The target is D-aminoacyl-tRNA deacylase from Deinococcus radiodurans.

Target sequence: MRAVVQRVTRAKCTVDGAVTGETGPGLLVLLGVAPQDSADTARTLAAKLAKLRIFNDDAGKMNRSVQDIGGGVLSISQFTLFADTSRGNRPSFTGAASPKQGRELYAEFNAALRALGLPVGEGVFGAHMDIELVNDGPVTVTLDI

Starting minibinder: MKIRVPFSPRSSRFVQTLSIDPDGRQRVRFSDENGTDSYEVEVAPDFLVVVAGEPKEGRARVLLLSRDEIREFELRPKDASARAKVPFERR

All complexes here are modeled, and every binding outcome is a prediction drawn from them, not a measurement.

## Mutant 1: I20D and A52S

Together, I20D and A52S score far below the starting design, which remains the baseline. Binder Ile20 pairs its backbone with target Met129 and rests against Gln78, Met129 and Ile131, while binder Ala52 only grazes target Pro138. The mutant cannot be placed reliably. A charge in that largely hydrophobic patch is the likelier cause, though neither swap is tested alone.

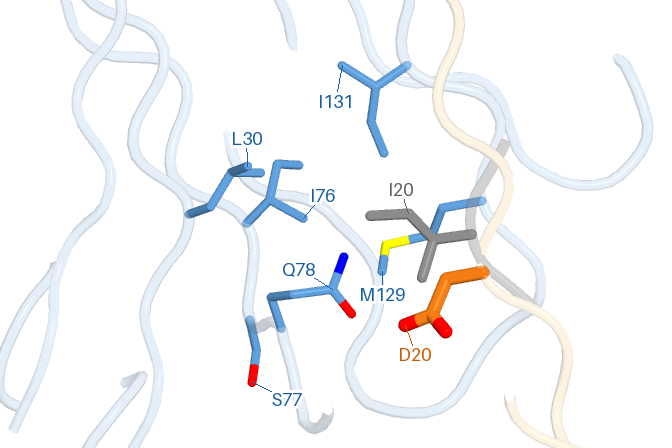
I20D, with the old side chain gray, the new one orange, and target residues including Gln78, Met129 and Ile131 blue. Dashes in these pictures mark polar contacts in a single prediction; the text counts only contacts that most of the models share.

## Mutant 2: V5L and F7P

V5L with F7P leaves predicted binding about the same. Binder residue 5 brushes target Pro138 and Thr140 either way. Binder Phe7 leans on target Pro138, whereas proline just reaches Gly137, so the ring seems dispensable at this stage. Neither swap is kept.

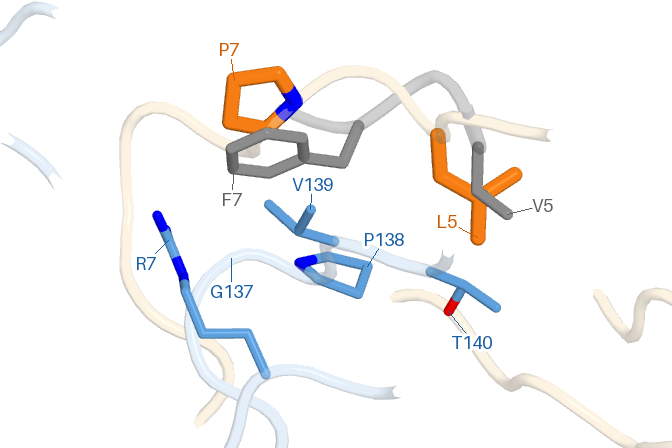
V5L and F7P beside target Gly137, Pro138, Val139 and Thr140.

## Mutant 3: E89I

E89I scores level with the baseline and is dropped. Neither side chain at this binder loop position holds a contact with the target. Binder Val5 gains packing against target Val139, to no evident benefit.

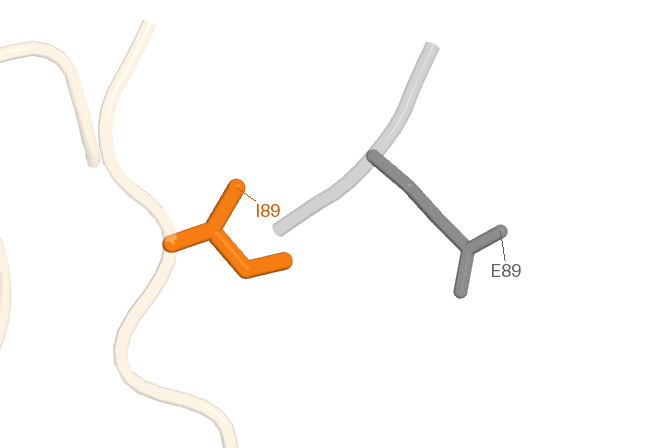
E89I, with the old binder overlaid on the new pose and no target residue near enough to draw.

## Mutant 4: I3R and D46N

The pair I3R and D46N is predicted to boost binding and becomes the baseline. In the binder's first strand, Ile3 only skims target Thr140, Val141 and Thr142. Arginine forms a salt bridge with target Asp144, despite lying near the positive target Arg2. Binder loop residue 46 sits against target Ala83 and Thr85 before and after. The salt bridge is a plausible explanation, but removing the loop's charge could also contribute.

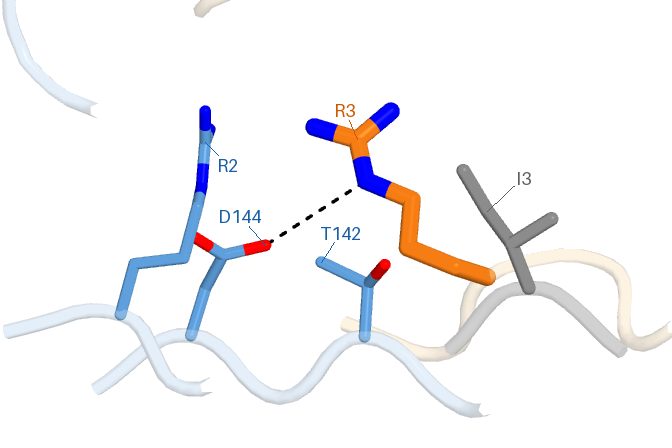
I3R near target Arg2, Thr142 and Asp144.

## Mutant 5: R4E

R4E makes a poorer predicted binder and is discarded. Arg4, in the binder's first strand, lightly touches target Thr140, while glutamate makes no lasting contact. Binder Val50 and Val51 actually gain contacts, so the contact changes do not explain the decline.

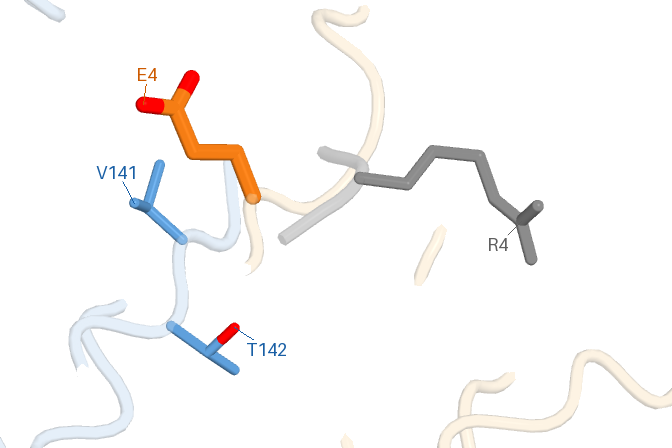
R4E beside target Val141 and Thr142.

## Mutant 6: Q26A

With Q26A, the design is about as likely to bind, by the model, and the baseline stands. Both side chains in the binder's third strand scarcely reach target Gln78, suggesting that the amide adds little. Elsewhere, binder Val50 picks up target Gln6.

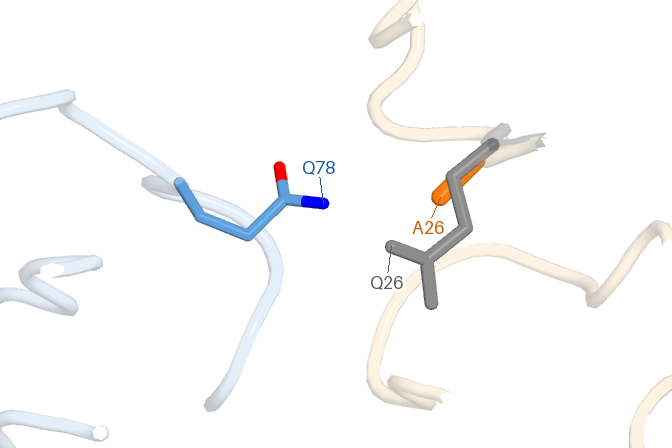
Q26A next to target Gln78.

## Mutant 7: G24R

G24R is predicted to diminish binding sharply and is not kept. Gly24, in the binder's third strand, hydrogen-bonds through its backbone to target Gln78. With arginine, the model finds no convincing arrangement of the complex. The site may lack room for a side chain, or need a backbone shape that glycine adopts most easily.

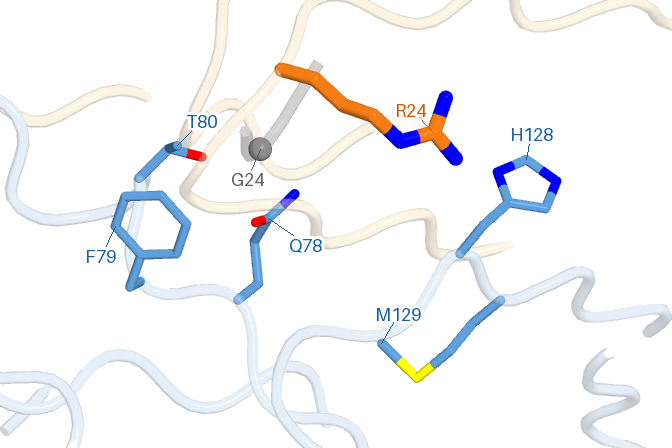
G24R overlaid on the earlier design's pose, near target Gln78, Phe79, Thr80 and His128.

## Mutant 8: P6F

P6F is superior by the score and joins the baseline. Binder Pro6 has no stable contact, but Phe6 forms a backbone hydrogen bond with the backbone of target Thr140. Nearby, binder Lys2 now pairs with target Asp144, and binder Met1 settles against target Lys48 and Ile145. Proline lacks the amide hydrogen used in strand pairing, so its removal, perhaps more than the added ring, seems to let the first strand zip onto the target.

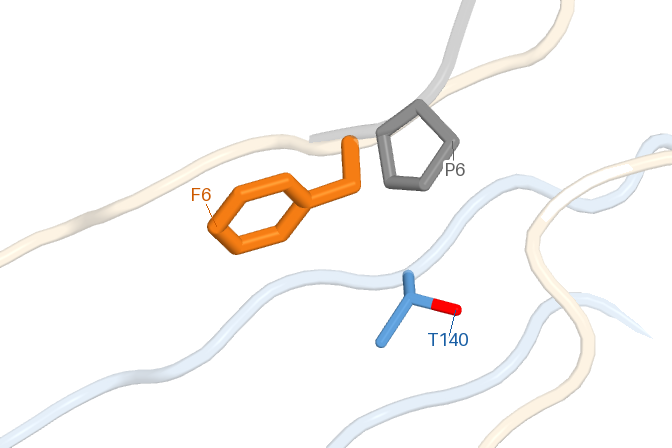
P6F beside target Thr140.

## Mutant 9: F14Y and G24L

Combining F14Y and G24L scores below the baseline, so both are dropped. In the binder's second strand, Tyr14 retains backbone pairing with target Asn135 and contact with Pro138, but loses phenylalanine's packing against Asn135. Binder Leu24 gives up the hydrogen bond to target Gln78, and binder Ser12 loses its bond to target Gly137. Either swap could be responsible, though G24R casts suspicion on replacing the glycine.

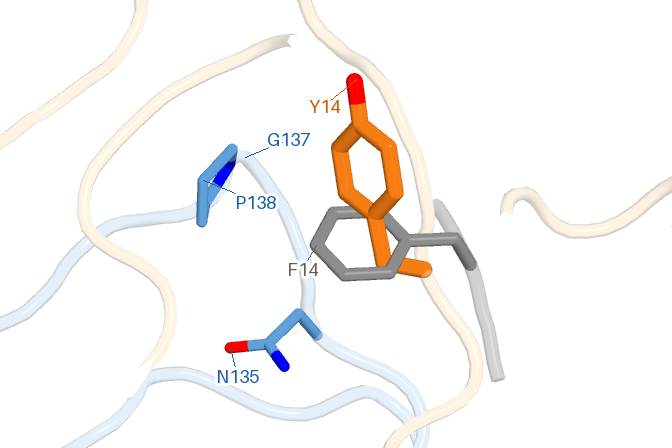
F14Y among target Asn135, Gly137 and Pro138.

## Mutant 10: S11R and L18I

S11R plus L18I yields a better predicted binder, and both carry forward. Binder loop residue 11 trades packing against target Gly137 for a salt bridge to Asp136, although it also nears the like-charged target Arg7. In the binder's second strand, residue 18 keeps its backbone pairing and packing with target Ile131, while shifting from Leu30 to Leu133. The charge pair may help, as may isoleucine's preference for strands; their effects cannot be separated here.

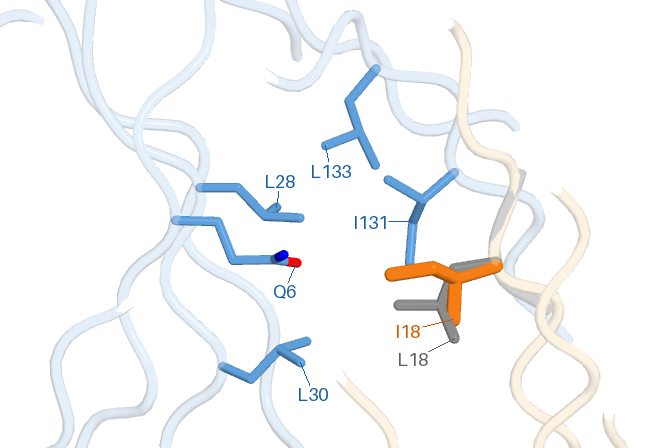
L18I among target Leu30, Ile131 and Leu133.

## Mutant 11: G24E and F88R

The mutant with G24E and F88R is less likely to bind, by the model, and is set aside. Binder Glu24 loses the backbone bond to target Gln78, and the neighboring strand's packing shifts, with binder Ile18 and Ile20 easing off target Ile131 and Met129, respectively. Binder loop residue 88 has no persistent contact in either form, which again points toward the glycine.

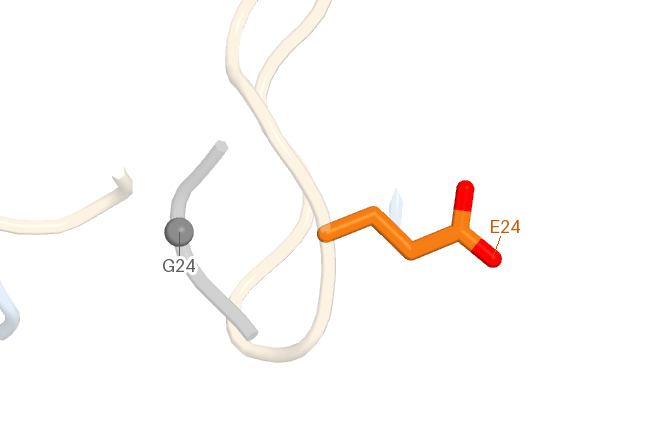
G24E, with the old binder superimposed on the new pose and no target residue within drawing range.

## Mutant 12: I20T and P22E

I20T with P22E is far inferior by the score, and the baseline holds. Binder Thr20 keeps backbone pairing with target Met129 and adds a hydrogen bond to His128, but loses isoleucine's packing against Met129 and Ile131. In the following binder loop, Glu22 abandons proline's contacts with target Ala127 and His128. As with I20D, lost nonpolar packing is a likely cause, though the blame may be shared.

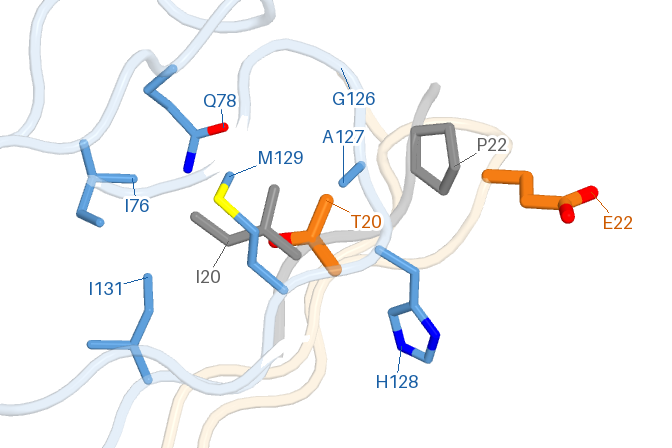
I20T and P22E near target Ala127, His128, Met129 and Ile131.

## Mutant 13: V50A

V50A scores above the baseline and is adopted. Val50, in the binder's fifth strand, presses on target Thr140, whereas alanine only grazes Val4, Gln6 and Thr140. Binder Leu48, Val51 and Leu65 gain packing against target Gln78, Pro138 and Thr142, respectively, although binder Arg67 loses a backbone bond to target Arg2. The smaller side chain may let the surrounding sheet settle closer.

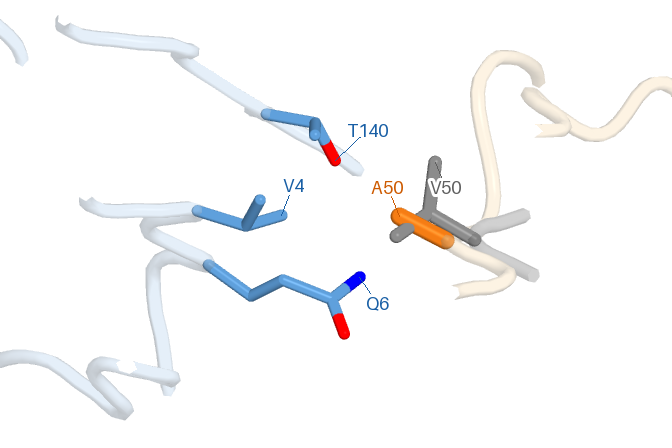
V50A facing target Val4, Gln6 and Thr140.

## Mutant 14: L65I

Predicted binding is essentially unchanged by L65I, which is not retained. In the binder's sixth strand, leucine lies against target Thr142, and isoleucine against target Arg2 and Val4 instead, apparently an even trade.

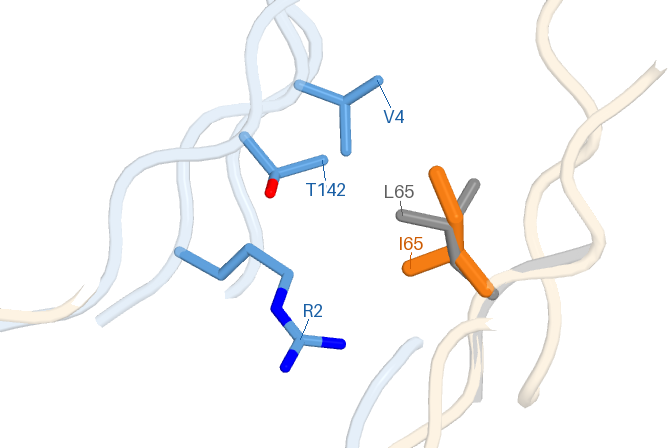
L65I near target Arg2, Val4 and Thr142.

## Mutant 15: K2R and S66T

K2R and S66T together roughly tie with the baseline and are left out. Binder residue 2 still pairs with target Asp144, and binder residue 66, in the sixth strand, still hydrogen-bonds to target Arg2. Both use their backbones, which probably explains why similar side chains are tolerated.

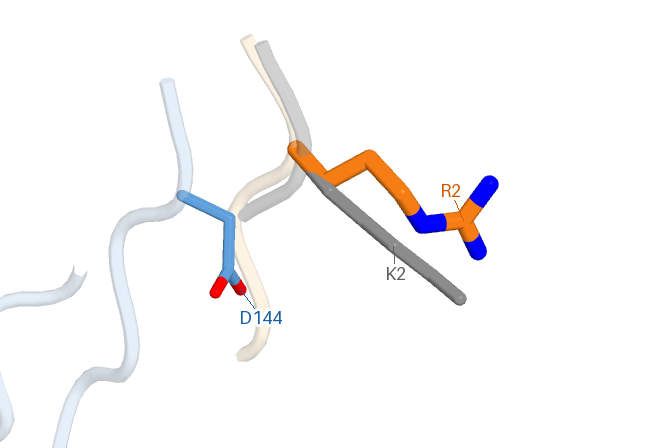
K2R beside target Asp144.

## Mutant 16: P45R

P45R is neither a better nor a poorer predicted binder, so proline stays. Either residue in this binder loop rests on target Thr80 and makes a backbone hydrogen bond to it, so the contact does not appear to require proline's ring.

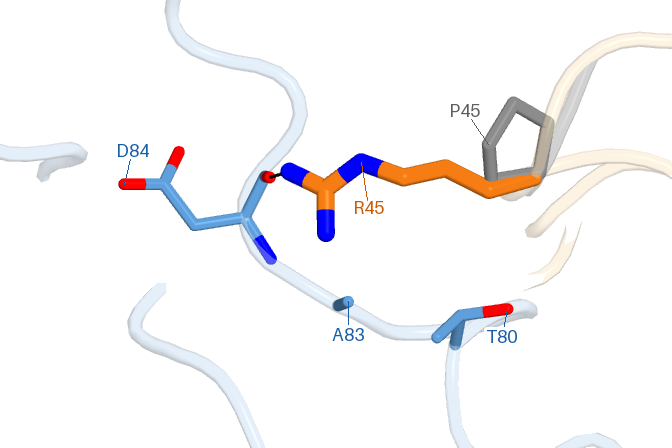
P45R near target Thr80, Ala83 and Asp84.

## The final design and what the target favors

The best design carries I3R, P6F, S11R, L18I, D46N and V50A. It scores far above the start, and its interface is modeled with confidence.

Final sequence: MKRRVFFSPRRSRFVQTISIDPDGRQRVRFSDENGTDSYEVEVAPNFLVAVAGEPKEGRARVLLLSRDEIREFELRPKDASARAKVPFERR

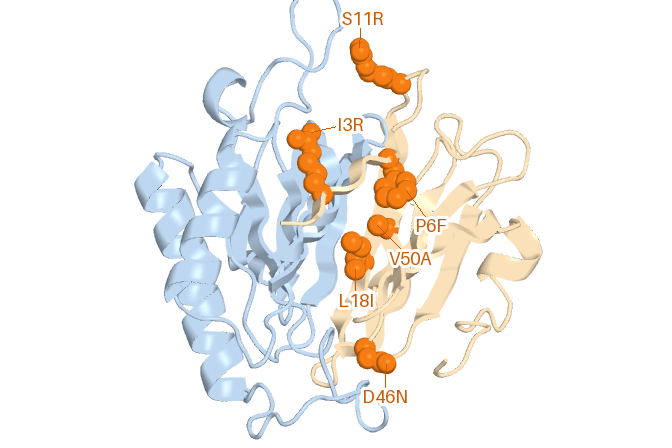
The whole final complex, with the target pale blue, the binder pale orange and side chains that differ from the start as orange spheres.

The predictions favor a binder that pairs backbones with the target's C-terminal stretch. Binder residues 2, 4 and 6 run along target Asp144, Thr142 and Thr140, while binder Phe14, Gln16, Ile18 and Ile20 follow target Asn135, Leu133, Ile131 and Met129.

Around that frame, the favored binder has nonpolar side chains at 18, 20 and 22, glycine at 24, and a small residue at 50 between the hydrophobic contacts of Leu48 and Val51. Arginines at 3 and 11 each arrive in a favorable pair of swaps, but neither salt bridge persists in the final model, where binder Arg3 lies against target Leu52 and Leu143.

The predictions argue against proline at binder position 6, glutamate at 4 and arginine at 24. On the less direct evidence of paired swaps, they also disfavor other bulky replacements for Gly24 and polar or charged side chains at 20 and 22.